A phenylalanine on a loop of the target, surrounded by side chains from a nanobody binder, is the landmark of this site. The target is the RCK C-terminal domain of YidE, a putative transport protein from Escherichia coli O8. Every structure and binding outcome described here is computed, and none is measured.

The target sequence is DTSLSTKGTDLRVERVVVTNENVLGKRIRDLHFKERYDVVISRLNRAGVELVASGDISLQFGDILNLVGRPSAIDAVANVLGN

The starting nanobody is EVQLLESGGGEVQPGGSLRLSCAASGFTISSYDMSWYRQAPGKQREWVSTINTDGGTLYAESVKGRFTISRDNAKNTLYLQMSSLRAEDTAVYYCAAMRYYRASGRIGNYPPPTYWGQGTLVTVKP

Residues are numbered sequentially along each chain, without an antibody scheme, and belong to the binder unless marked as the target's. The phenylalanine, target F61, lies against W47, T50 and L58, while Y37 hydrogen-bonds to its backbone. The binder's CDR3 loop pairs with a target strand at R15 and V17. The starting nanobody is the first lead, and each mutant is built on whichever lead is current.

## Y101F

Is binding diminished in the Y101F mutant? No, it is predicted to be about the same. Neither ring makes steady contact with the target from this CDR3 position, so the tyrosine hydroxyl seems dispensable here. The current lead keeps Y101.

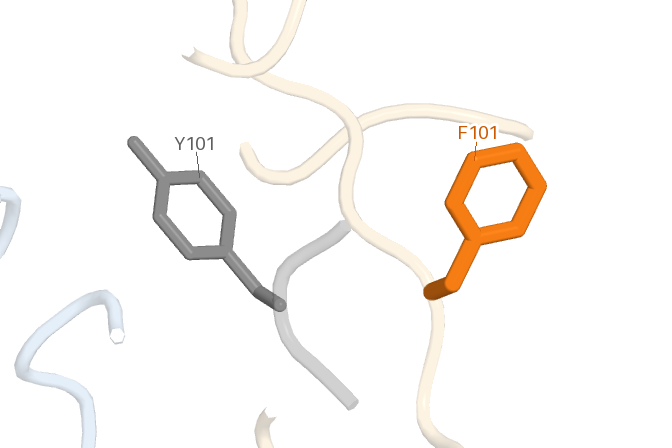
Y101F, with the old side chain in gray and the new in orange; target residues, blue in close-ups, are too distant to be drawn here. The close-ups each come from a single predicted structure, whose polar contacts are dashed; a bond that most other predictions lack is treated as absent in the text.

## L58R and G105F

Are L58R and G105F likely to strengthen binding? No, they probably weaken it greatly. In the current lead, L58 of CDR2 rests on target E21 and F61, and G105 of CDR3 bonds backbone to backbone with target V17. The mutant cannot be placed reliably on the target. Charge beside the target's ring or bulk beside its strand could be responsible, and neither mutation is kept.

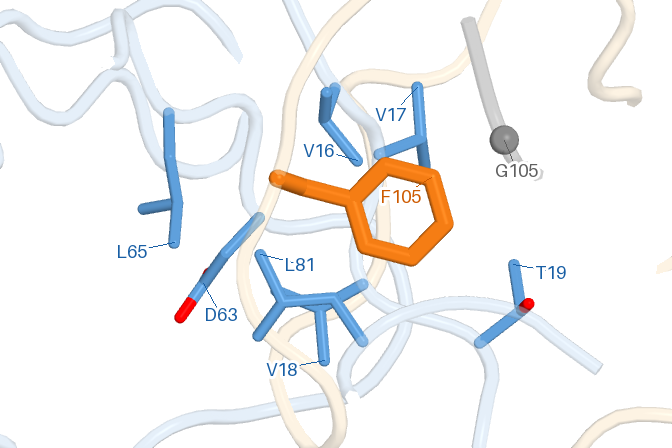
G105F laid onto the earlier pose, with target V16, V17, T19 and L81 among its neighbors.

## I107Q

If we swap in I107Q, does the binder hold on any differently? Yes, it is predicted to hold less well. I107 pairs with the backbone of target R15 and nestles against target R15, V17 and I64. Glutamine has no lasting contact, and the binder shifts, bringing P111 onto target R15 and I64. This patch appears to prefer a nonpolar side chain, and I107 stays.

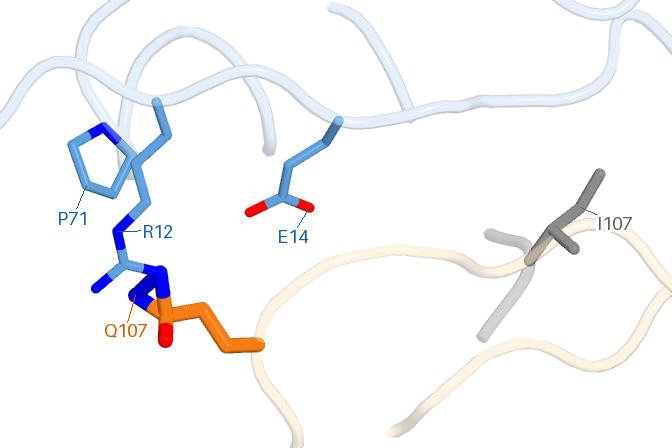
I107Q, with the old binder laid onto the new pose, near target R12, E14 and P71.

## Y101Q and G105Y

Is binding diminished with Y101Q and G105Y? Yes, predicted binding falls sharply. Position 101 has no steady contact before or after. Y105 loses glycine's backbone bond to target V17 and only grazes target V13, E14 and R15, while P111 gains contact with target I64. A large ring may disrupt the strand pairing, though Y101Q could share the blame. Both are dropped.

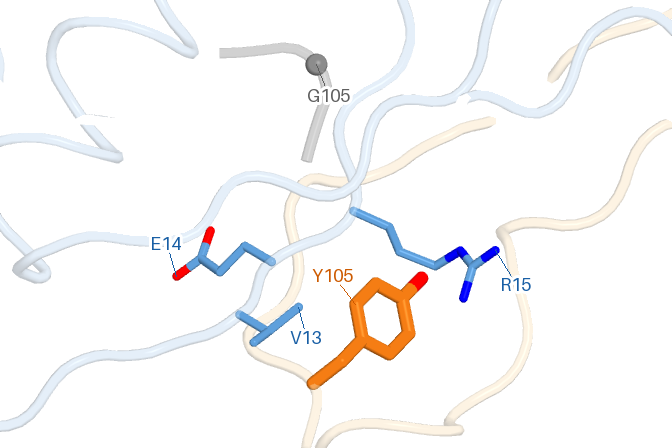
G105Y, with the old binder laid onto the new pose, beside target V13, E14 and R15.

## L58V and I107E

Are L58V and I107E likely to strengthen binding? No, they are expected to weaken it. The shorter V58 keeps target E21 but loses target F61. E107 leaves isoleucine's largely nonpolar patch, perhaps because of its charge, and merely brushes target R43. In the shifted pose, Y100 meets target G82, Y101 pairs with the backbone of target V17, and R102 forms a salt bridge with target E14. These gains apparently do not compensate, and the current lead stands.

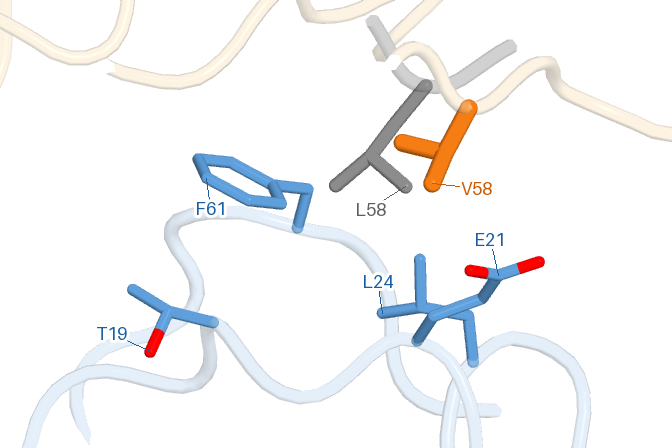
L58V among target T19, E21, L24 and F61.

## S35E and P113M

If we swap in S35E and P113M, does the hold change? Yes, the modelled hold is far poorer. S35 of CDR1 lightly touches target F61, while P113 of CDR3 has no regular partner. The mutant yields no trustworthy pose, so it is only a guess that a longer, charged side chain crowds the target loop. Neither mutation goes forward.

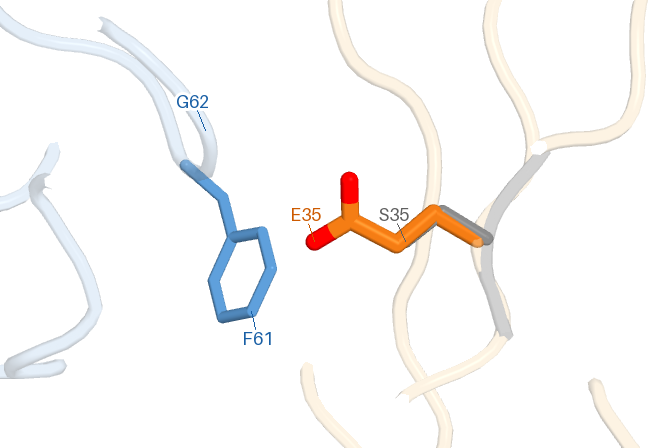
S35E laid onto the earlier pose, beside target F61 and G62.

## Y100V and G105N

Is binding diminished with Y100V and G105N? No, it is predicted to be enhanced. Position 100 makes no steady contact either way. N105 keeps the backbone pairing with target V17, settles against target V16, V17, A78 and G82, and hydrogen-bonds through its side chain to the backbones of target V17 and A78. A small amide bridging strand and helix is a plausible cause, though Y100V may contribute. This mutant becomes the current lead.

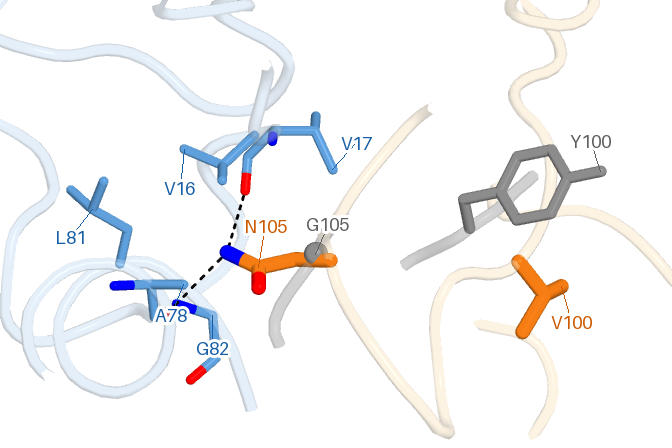
G105N and Y100V, with target V16, V17, A78, L81 and G82.

## Y101G

Is Y101G likely to strengthen binding? No, the prediction is weaker binding. In the current lead, Y101 now leans on target V17. Glycine gives up that contact, and M98 also loses its packing against target F61. The ring may help hold CDR3 in shape, which flexible glycine would do poorly. Y101 is retained.

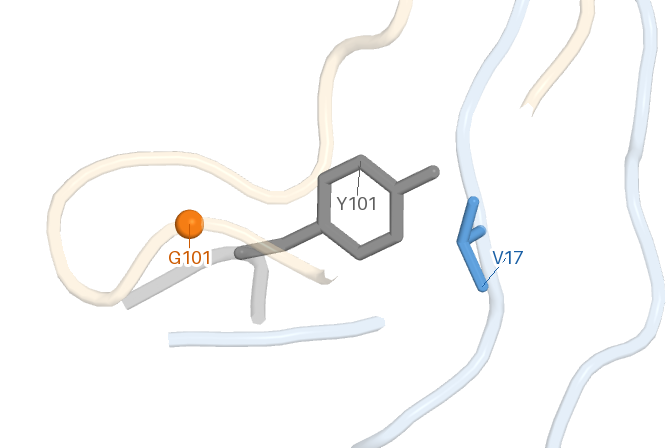
Y101G beside target V17.

## R106F and I107Y

If we swap in R106F and I107Y, does the binder hold on differently? Yes, its predicted grip loosens. R106 forms salt bridges with target E14 and D75, whereas F106 only skims target E14 and R15. Y107 loses isoleucine's contacts with target R15 and I64, and N105 loses its hydrogen bonds to target V17 and A78. Lost charge, added bulk or both may unseat this stretch, and the pair is discarded.

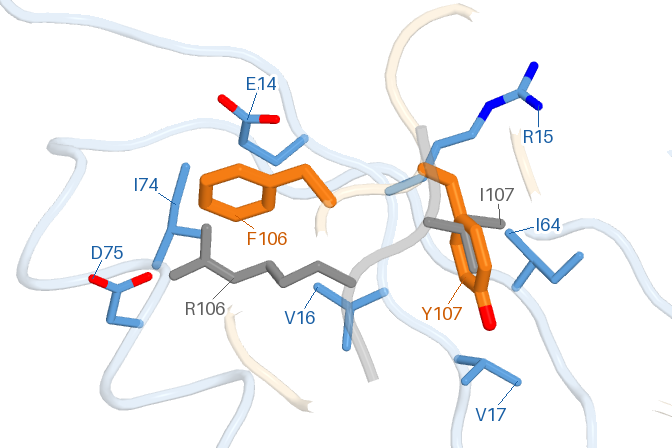
R106F and I107Y, with target residues including E14, R15, I64 and D75.

## N105L

Is binding diminished in the N105L mutant? Yes, computed binding is weaker. Leucine touches target G82 and N83 but loses asparagine's hydrogen bonds to target V17 and A78, and the backbone of G108 lets go of target R15. Since the side chains are similar in size, the amide's hydrogen bonding seems to be what matters. N105 stays.

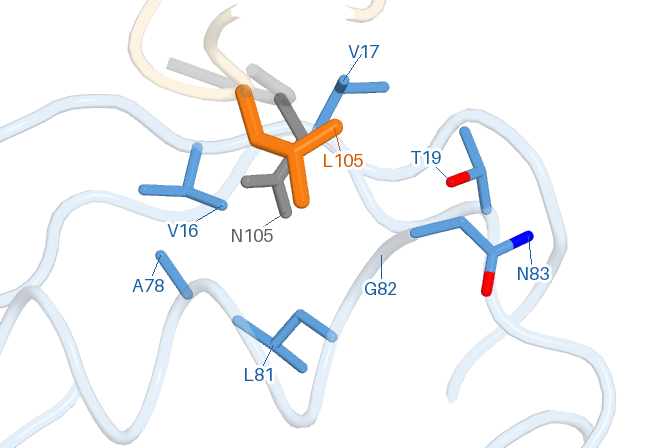
N105L, with target residues including V17, A78, G82 and N83.

## L58D and R106A

Are L58D and R106A likely to strengthen binding? No, they are predicted to weaken it severely, and no dependable pose emerges. Aspartate would put a negative charge where leucine meets target F61 and the acidic target E21. Alanine cannot replace arginine's salt bridges to target E14 and D75. Either could be costly, and the current lead is unchanged.

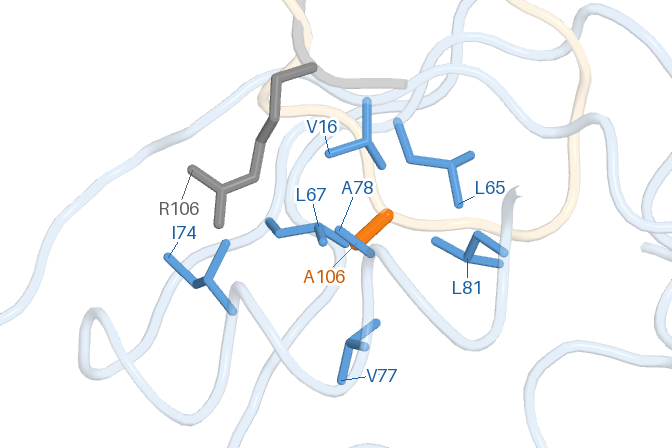
R106A laid onto the earlier pose, with target V16, I74 and A78 among its neighbors.

## I107V and T114F

If we swap in I107V and T114F, does the hold change? Yes, the binder is predicted to hold on better. V107 preserves the backbone pairing and packing with target R15, and touches target V17 in place of target I64. T114 has no steady contact, but F114 lies on target G62 and I64, and P113 also reaches target I64. Broader nonpolar coverage may explain the gain, although the mutations cannot be credited separately. Both enter the current lead.

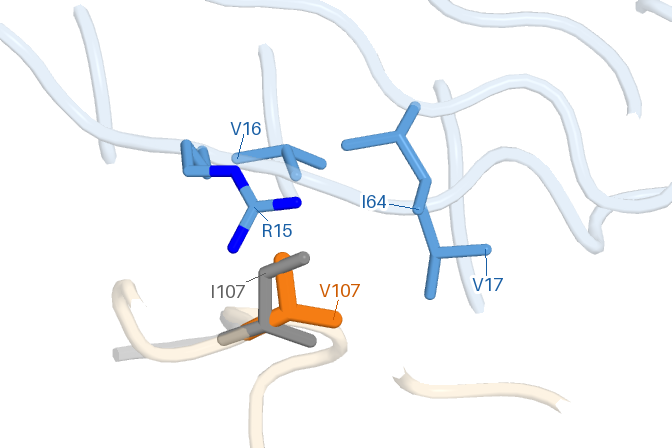
I107V beside target R15, V16, V17 and I64.

## G108P

Is binding diminished in the G108P mutant? No, modelled binding is enhanced. Glycine's backbone hydrogen-bonds to target R15. Proline hardly touches that residue, but the V107 backbone gains a hydrogen bond to it. Proline restricts backbone motion and may hold the loop in a suitable shape. The current lead now carries P108.

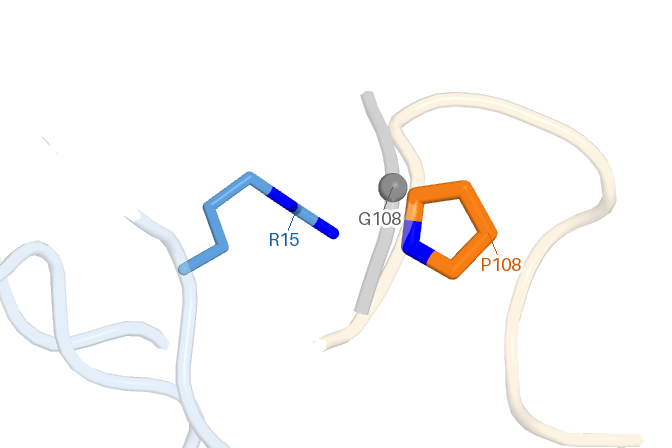
G108P beside target R15.

## T50W

Is T50W likely to strengthen binding? No, it is expected to weaken it greatly. Tryptophan contacts target F61 from CDR2, as threonine does, but D33 loses its contact with that residue. M98 also parts from target V17, and V107 loses its added bond to target R15. The space around target F61 seems too tight for so large a ring. T50 remains.

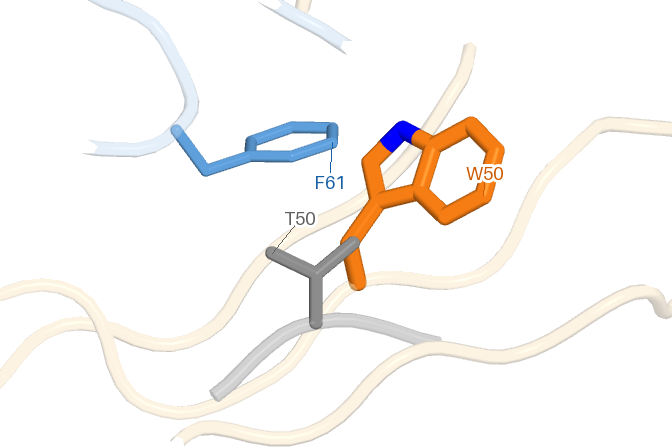
T50W against target F61.

## S104D and R106F

If we swap in S104D and R106F, does the binder hold on differently? Yes, its predicted hold is much weaker. S104 grazes target A78, while D104 has no stable partner. F106 lies against target E14, V16, I74 and A78, but the salt bridges to target E14 and D75 vanish, as does V107's added bond to target R15. Packing seems a poor substitute for charge pairing, though the new aspartate may also hurt. Neither is kept.

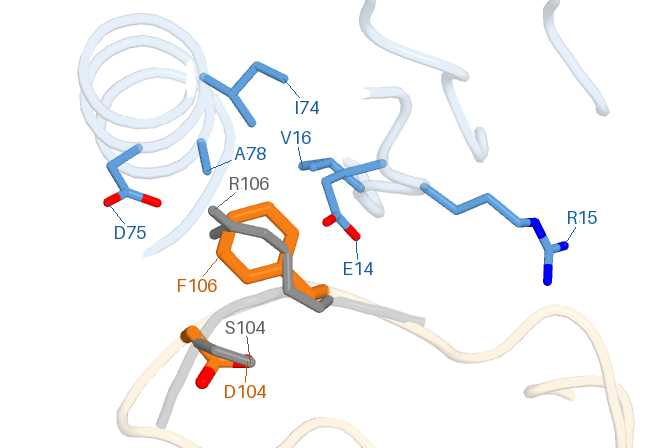
R106F and S104D, with target E14, R15, V16, I74, D75 and A78.

## Y101L

Is binding diminished in the Y101L mutant? Yes, it is predicted to drop. Tyrosine now only brushes target V17, and leucine does the same, so direct contact does not explain the result. V107's added bond to target R15 is lost, which could mean that an aromatic ring at 101 supports the loop indirectly. Y101 stays.

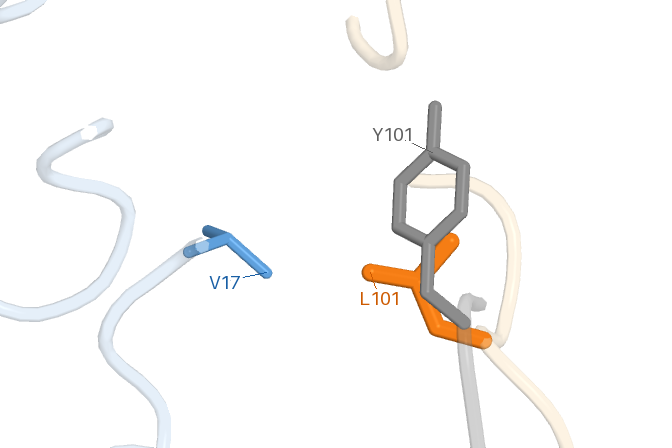
Y101L near target V17.

## D33I

Is D33I likely to strengthen binding? No, computed binding is far weaker. Both side chains rest on target F61 from CDR1. V107 again loses its added bond to target R15, but that happens with several unrelated mutations, and the contacts leave the size of this drop unexplained. D33 is kept.

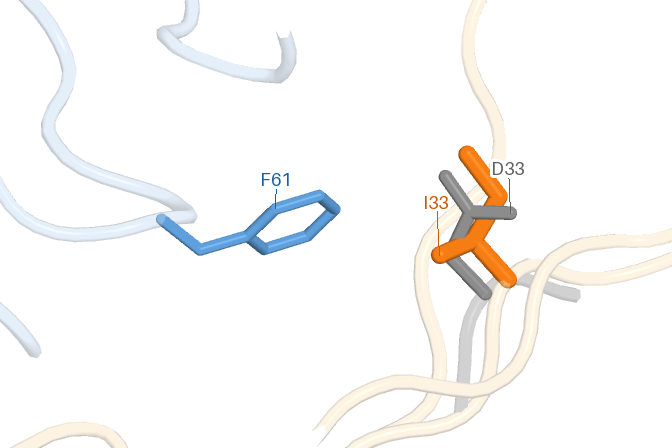
D33I against target F61.

## What does this target want from a binder?

The best design overall carries Y100V, G105N, I107V, G108P and T114F. It has a confidently modelled interface and is predicted to bind far better than the start.

Its sequence is EVQLLESGGGEVQPGGSLRLSCAASGFTISSYDMSWYRQAPGKQREWVSTINTDGGTLYAESVKGRFTISRDNAKNTLYLQMSSLRAEDTAVYYCAAMRVYRASNRVPNYPPPFYWGQGTLVTVKP

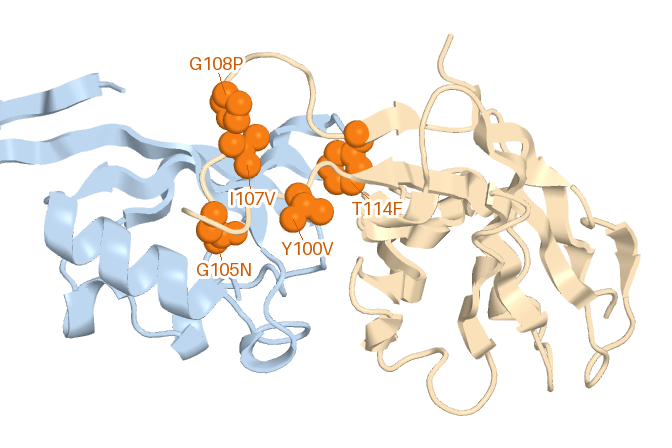
The whole final complex, with the target pale blue, the binder pale orange and side chains that differ from the start as orange spheres.

The predictions favor a close fit around target F61, supplied by D33, Y37, W47, T50, L58 and M98. Further framework contacts, untested here, place R45 and W116 on target A47 and Q44 on target L51.

Along the target's strand and helix, they favor a small hydrogen-bonding amide at 105, a positive arginine at 106 facing target E14 and D75, and a branched nonpolar residue at 107, with backbone pairing to target R15 and V17 intact. Proline suits 108, and an aromatic ring appears to suit 101. P113 and F114 cover target I64 and G62, although F114 is only tested alongside V107.

The predictions argue against tryptophan at 50, isoleucine at 33, glycine or leucine at 101, leucine at 105 and glutamine at 107. Less certainly, because the evidence comes from paired mutations, they also discourage charge at 35, 58 or 107, large rings at 105 or 107, and giving up the arginine at 106.